Fitting a nanobody to the helicase subunit RuvA

A tyrosine on one strand of RuvA lies under the long CDR3 loop of the nanobody followed here, offering both a flat ring and hydrogen-bonding groups. The target is the Holliday junction DNA helicase RuvA from Mycoplasmatota, possibly just one domain of it. All structures were computed, not measured, and each edit's effect came from comparing the scores of predicted interfaces.

Target: MLLYKLGEIVYKKSNNLIFGNKGDGYLVIVSDESRYKINEKVKLYLYEYITEYNKTTYGFKDFNELLLFLDLISIDKIGPKIAMGILDKGWENVVKLITQENWQEISKFPFVNESTARLLCVELSEKWTKIMNCKSKDKSSSKLKINKLKEILN

Starting nanobody: QVQLVESGGGLVQAGDSLRLACAASGITGLMIHQGWFRQAPGKEREYIARISVADNYPYYADSVKGRYTISRDNAKNTAYLQMNSLKPEDTANYYCAALLLIYRGGEPVKEDYWGQGTQVTVSS

In silico complex, binder last:
């Protein structure tokens, strides 16, 4: 189940944040940590793994960043730790490489060999090309939805 | 326990359509994909289609692209495979599969789960 929360960065050490939300504190692992500053108010998409013994929460600034994380871990030999490491290069940069089918640059990521990089491009390039094209066209679609909402409200 | 239960198989004639369902229950983690494989007698198990649970994005093997449609009802944790224009070579045992991210020994790991299969037989 996908979940987001509005809150504040209370503490930061490397890729580990304490994210405060209405009196609750969440220990959250993020990628590309330079995007976060102490006392910053942010929306985080949270993905929690809860077991009898452990709780691990991954945080993402954008829904598409979370979606890319899930798509990356769907690829053979890419687990959550490798996926977060890939995202440290910036999720939009990663998407650019995927849509260009630039497996050569992807294979330079930590713990990503050539065969994994090629598989990642084959599996994800069509999807992420469509997502990025649809995002570009959403300006028009969002404008239509906004205009329709204005008609209803007025 | 995670269980995948296939339904909707049967005997049909060439050109007919069938809709398979895979109901998932006992989920103890995050389901990443839900999908379908098939195995014809004497052949290796063949990937057919999968759907990403987060955004319902479908993926298809080239062999079935254009004839099969995968979809998902998120509320029921059920994936559907609509099979159109069936041919005798589509005769196989069809298996539901799911890729989950779970915790094992304090570490997040990916794990595959499989259903028991449902037989589809297409007569000429």
């Amino acid at each position: 189940m996908l979940l987001y929360k509005l809150g504040e960065i209370v503490y930061k050490k490397s890729n580990n944040l304490i994210f405060g939300n209405k009196g609750d504190g969440y220990l959250v692992i993020v990628s590309d940590e330079s995007r976060y500053k102490i006392n910053e108010k942010v929306k985080l998409y949270l993905y929690e793994y809860i077991t009898e013994y452990n709780k691990t929460t991954y945080g993402f600034k954008d829904f598409n960043e979370l979606l890319l994380f899930l798509d990356l871990i769907s690829i053979d030999k890419i687990g959550p730790k490798i996926a977060m490491g890939i995202l440290d290069k910036g999720w939009e940069n990663v998407v650019k490489l995927i849509t260009q089918e630039n497996w050569q640059e992807i294979s330079k990521f930590p713990f990503v060999n050539e065969s994994t990089a090629r598989l990642l491009c084959v599996e994800l390039s069509e999807k992420w090309t469509k997502i990025m094209n649809c995002k570009s066209k959403d300006k028009s679609s969002s404008k239509l939805k906004i205009n329709k909402l204005k008609e209803i409200l007025n | 326990q995670v269980q995948l239960v296939e339904s909707g198989g049967g005997l049909v004639q060439a050109g007919d359509s069938l809709r398979l369902a895979c109901a998932a229950s006992g989920i103890t983690g995050l389901m990443i994909h839900q999908g379908w494989f098939r195995q014809a007698p004497g052949k290796e198990r063949e990937y057919i289609a999968r759907i990403s649970v987060a955004d319902n994005y479908p993926y298809y093997a080239d062999s079935v692209k254009g004839r099969y449609t995968i979809s998902r009802d998120n509320a029921k944790n059920t994936a559907y495979l609509q099979m159109n224009s069936l041919k005798p070579e589509d005769t196989a045992n069809y298996y539901c599969a799911a890729l989950l991210l779970i915790y094992r020994g304090g570490e997040p790991v990916k794990e595959d789960y499989w259903g028991q299969g449902t037989q589809v037989t297409v007569s000429s």

Numbering is sequential along each chain, with no antibody scheme, and every edit is to the nanobody.

The first variant was L30→S, in CDR1, where the leucine rested against target Y47. Predicted affinity was about the same, and the edit was not kept. Serine hydrogen-bonded to Y47 and still packed on it, while CDR3 contacts shifted a little.

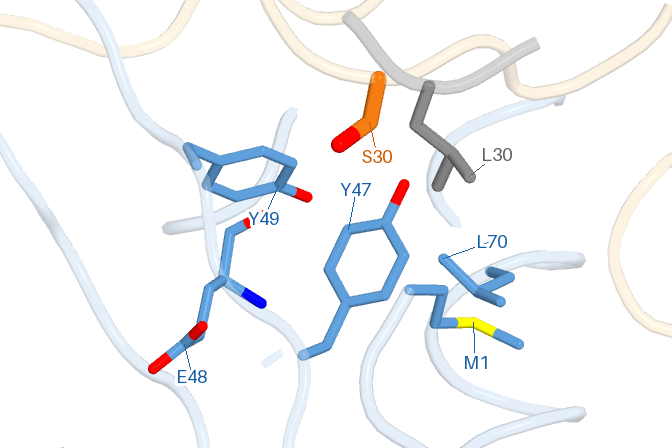
L30→S near target Y47 and Y49, with the old side chain gray, the new one orange and target residues blue. In every panel, a dashed line is a polar contact in that particular model; the discussion ignores those that don't recur across predictions.

Y103→H/E107→Y changed two CDR3 residues. Y103 had covered target Y49, T51, N54 and T56, hydrogen-bonding to T56, and E107 had formed a salt bridge with target K81. The score hardly moved, so the starting design stayed. Histidine kept only Y49 and T51, and Y107 found no steady partner, suggesting the lost contacts were dispensable.

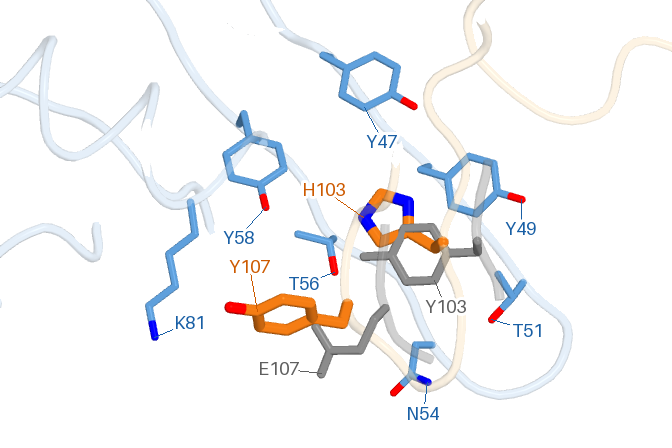
Y103→H/E107→Y with target Y49, T51, T56 and K81.

S52→R replaced a CDR2 serine that grazed target D71 and K127. This was predicted to diminish binding sharply. No reliable pose emerged, perhaps because a long, positive side chain fits poorly beside K127.

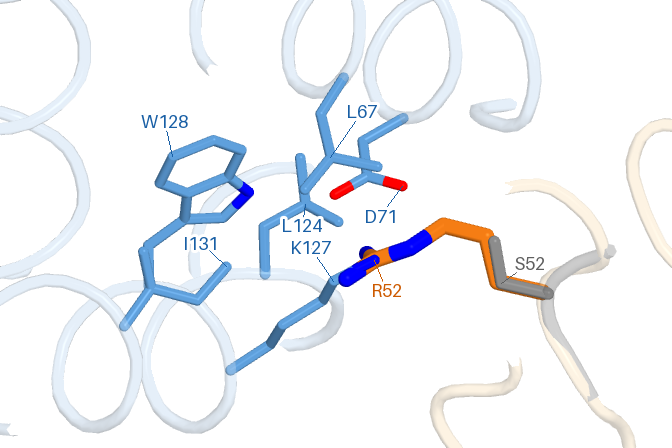
S52→R overlaid on the earlier pose, with target D71, L124 and K127.

A54→V/Y103→N paired the replacement of CDR3's Y103 with that of a CDR2 alanine just reaching target L67 and L70. Predicted affinity was higher, making this the best design so far. Valine packed on target L70 and I152, while asparagine touched Y49 and T51 and hydrogen-bonded to Y49. Extra hydrophobic contact and a compact polar group are both plausible gains, but neither edit was tested alone.

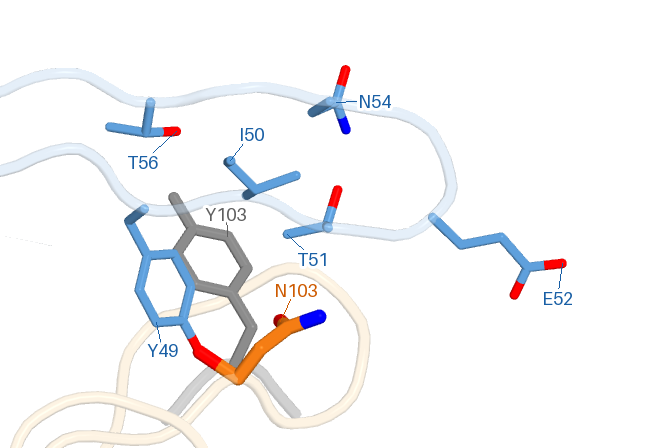
Y103→N beside target Y49, T51 and T56.

N56→G removed a CDR2 side chain with no steady target contact. The variant was superior by the score and was carried forward. Glycine touched nothing either, and N103 lost its hydrogen bond to target Y49, so contacts do not explain the gain. Glycine may ease the loop's turn.

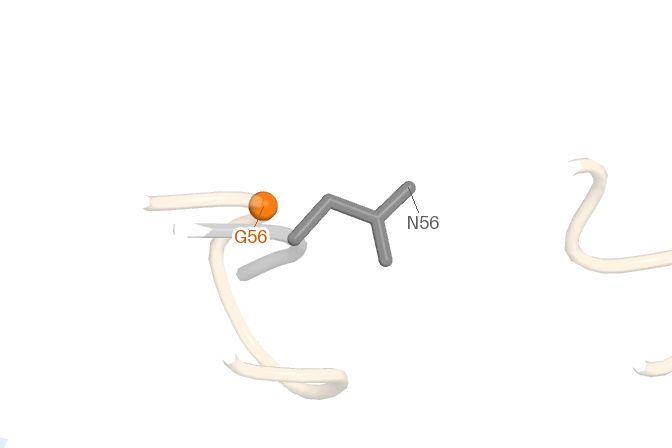
N56→G, with no target residue close enough to draw.

Next came Y57→V, at a CDR2 tyrosine lying against target K127. Predicted affinity was far lower. Valine made no steady contact and the nanobody docked differently, suggesting the ring had helped hold it in place.

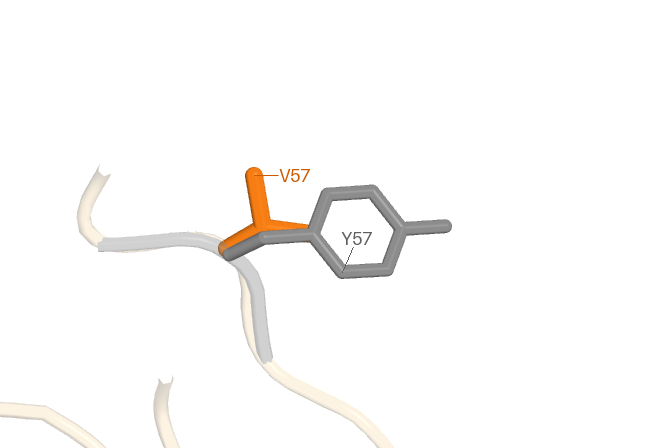
Y57→V, with the earlier nanobody overlaid on the variant's pose and no target residue close enough to draw.

I32→L moved the branch point of a CDR1 side chain that touched target I73. It proved inferior by the score. Leucine still reached I73, so any cause is subtler than a lost contact, possibly a poorer fit of shape.

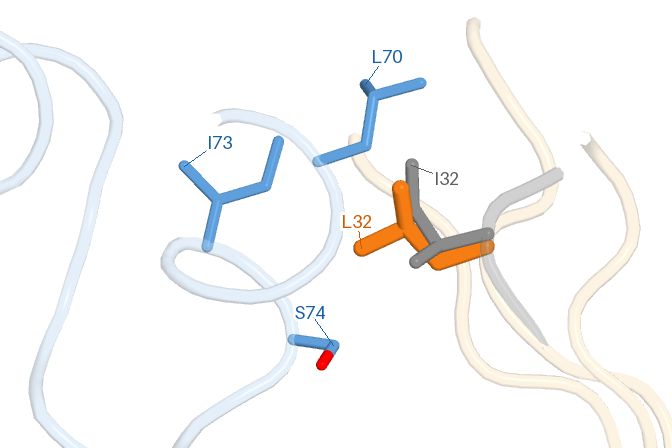
I32→L with target L70, I73 and S74.

P108→Y altered a CDR3 proline nestled against target Y49 and P80. The edit was predicted to diminish binding. Tyrosine reached target Y47, T56, Y58 and P80 and hydrogen-bonded to the T56 backbone, but N103 lost a bond to the backbone of target I50. Proline's rigidity may be worth more than the wider reach.

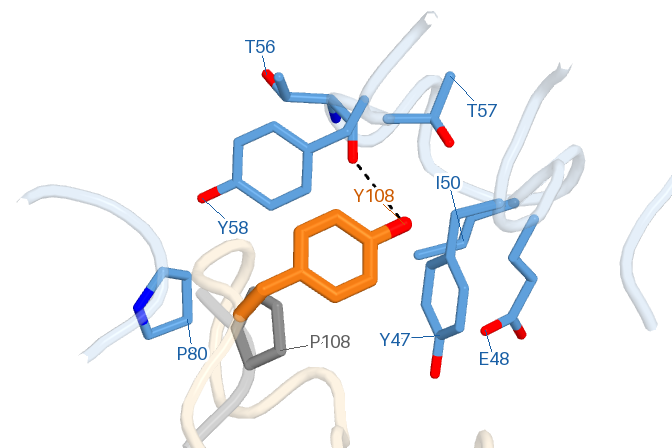
P108→Y among target Y47, T56, Y58 and P80.

K110→V replaced a CDR3 lysine that hydrogen-bonded to the backbone of target I73, I75 and I78. Predicted affinity was much lower, and the complex could not be modelled confidently. Lysine's ammonium group suits the carbonyls exposed where a helix gives way to a loop, and valine has nothing to offer them.

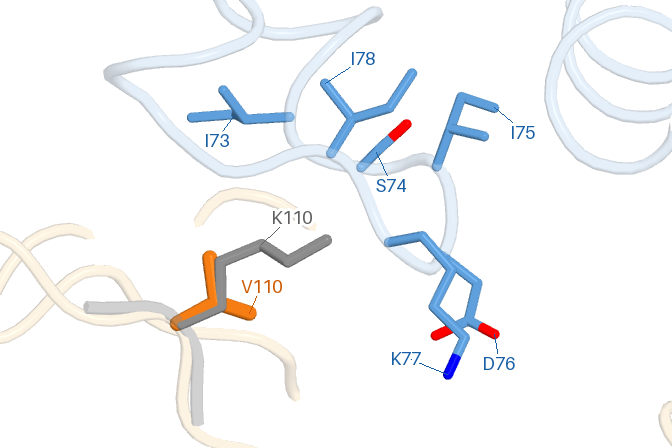
K110→V overlaid on the earlier pose, with target I73, I75 and I78.

In Y59→H/G105→D, the CDR2 tyrosine had lightly touched target D71, E123, L124 and K127, and the CDR3 glycine had brushed T51. The pair was far inferior by the score. Neither new residue made steady contact. The smaller ring, the loss of glycine's flexibility or the added charge could be responsible.

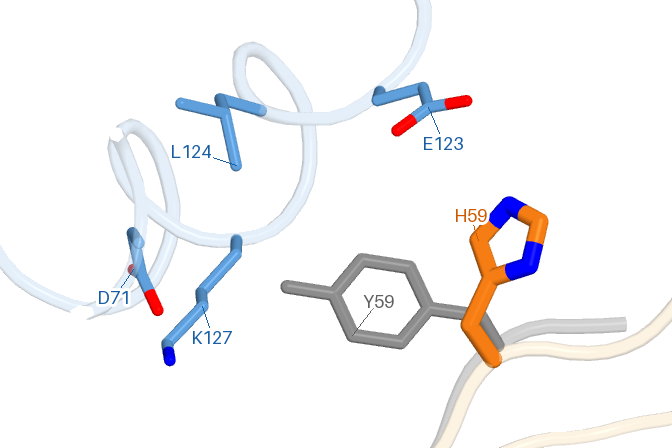
Y59→H with target D71, E123, L124 and K127.

L30→F/Y57→V changed the CDR1 leucine, now against target L2 and Y47, and the tyrosine on K127. Predicted affinity fell a long way, leaving no trustworthy pose. Y57→V had been very costly alone, so this says little about phenylalanine.

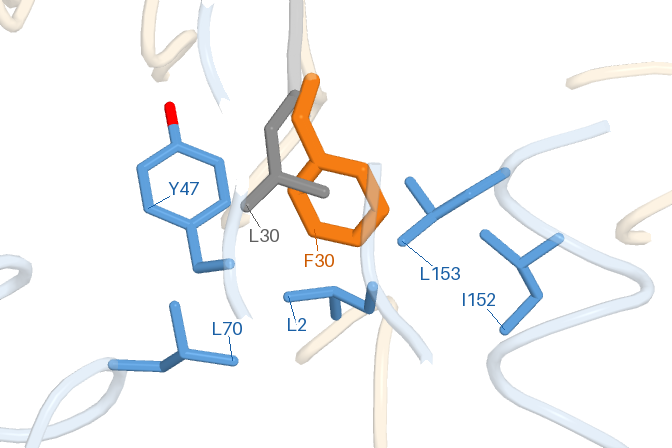
L30→F overlaid on the earlier pose, with target L2, Y47 and L70.

L30→S then returned, on a design carrying V54, G56 and N103, where the leucine touched target L2 and Y47. This time it was predicted to boost binding, and it joined the best design so far. Serine hydrogen-bonded to Y47 and packed on Y47 and Y49. Nanobody G29 paired backbone to backbone with target I50, while I32 and H33 gained target L70 and S74, though some CDR3 contacts went. The small side chain may let CDR1 settle against the strand, a benefit that apparently depended on the intervening edits.

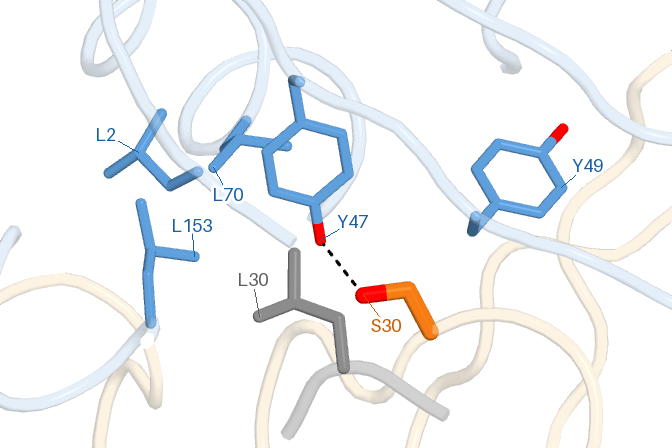
L30→S with target L2, Y47, Y49 and L70.

G29→D/Y59→H changed that backbone-paired glycine and the tyrosine, which now packed on target L124 and hydrogen-bonded to K127. Predicted affinity was far lower. Aspartate only skimmed target M1, histidine only skimmed E123, and nanobody S30, I102 and N103 lost hydrogen bonds to the strand tyrosines. Both variants containing Y59→H fared badly, which casts suspicion on it without isolating it.

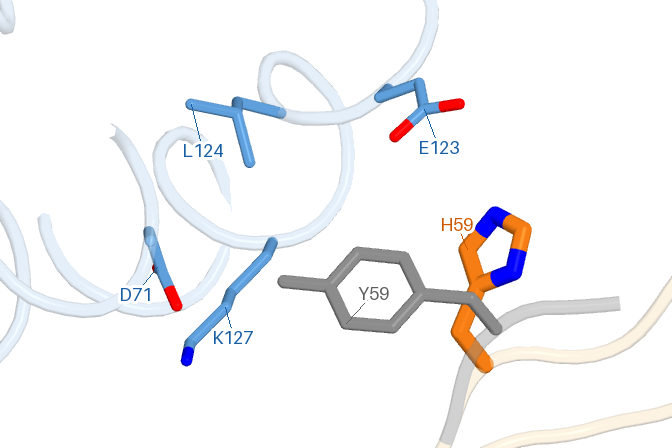
Y59→H near target E123, L124 and K127.

Y57→H put a smaller, more polar ring in place of the tyrosine on target K127. It was predicted to diminish binding greatly. Histidine still touched K127, but CDR1 lost contacts with target Y49, I50 and L70. Together with the valine result, this suggests the full tyrosine helps orient the whole nanobody.

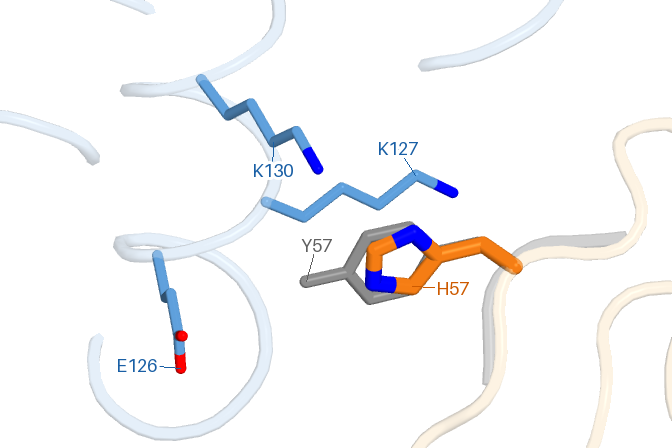
Y57→H with target E126, K127 and K130.

H33→T/D112→T replaced a CDR1 histidine resting on target S74 and a CDR3 aspartate with no steady partner. Predicted affinity was higher, and both edits were kept. T33 scarcely reached S74, T112 had no steady contact, and I32 lost target I73. The contacts offer no explanation, and neither edit can be credited alone.

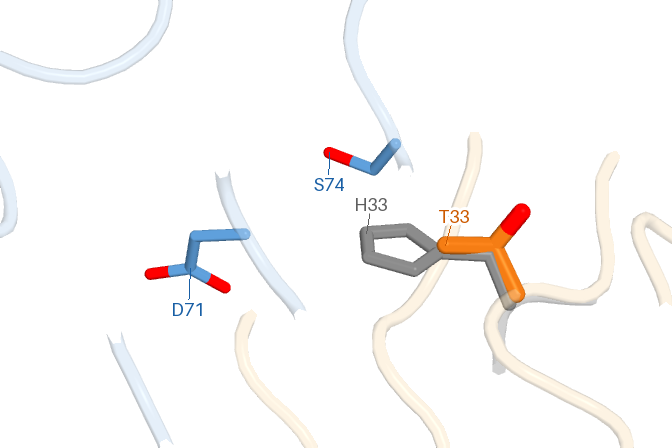
H33→T beside target D71 and S74.

L101→T altered a CDR3 leucine tucked among target Y49, I73 and P80. The result was far inferior by the score. Threonine hydrogen-bonded to target Y47 and kept Y49, but lost I73 and P80, while G29 and S30 lost their hydrogen bonds to the strand. A short polar side chain probably cannot fill this hydrophobic patch.

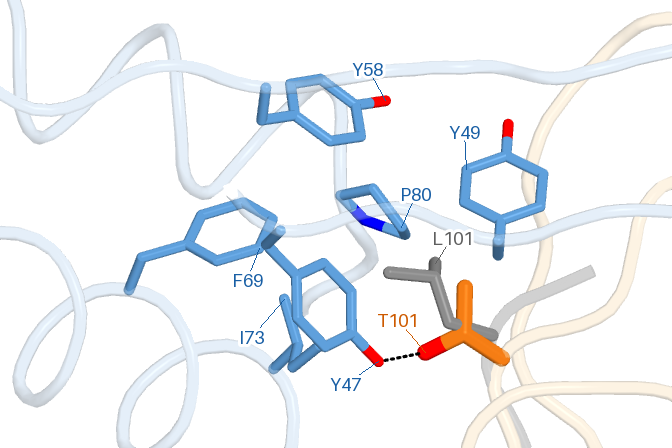
L101→T with target Y47, Y49, I73 and P80.

The best design overall carried L30→S/H33→T/A54→V/N56→G/Y103→N/D112→T. Its predicted affinity was far higher than the start's, with a confidently modelled interface.

Final nanobody: QVQLVESGGGLVQAGDSLRLACAASGITGSMITQGWFRQAPGKEREYIARISVVDGYPYYADSVKGRYTISRDNAKNTAYLQMNSLKPEDTANYYCAALLLINRGGEPVKETYWGQGTQVTVSS

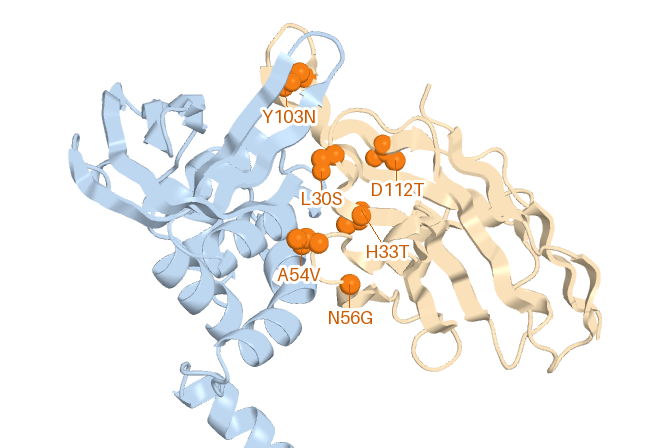
The final complex, with the target pale blue, the nanobody pale orange and side chains that differ from the start as orange spheres.

The predictions favor a binder with three anchors: a lysine at 110 for the backbone of target I73, I75 and I78, a leucine at 101 among target Y49, I73 and P80, and a tyrosine at 57 against target K127. Along the strand bearing target Y47 and Y49, they favor compact hydrogen-bonding residues such as S30 and N103, with G29 pairing to the backbone. Near target L70 they favor the branched hydrophobics I32 and V54, though the evidence for V54, N103 and G29 comes from paired edits. Nanobody R50 and D55 formed salt bridges with target E123 and K127 but were never varied.

The predictions also favor keeping G56, P108 and probably Y59. They argue against arginine at 52, against shrinking any of the three anchors, and against trading a loop's proline for a large ring merely because it touches more of the target.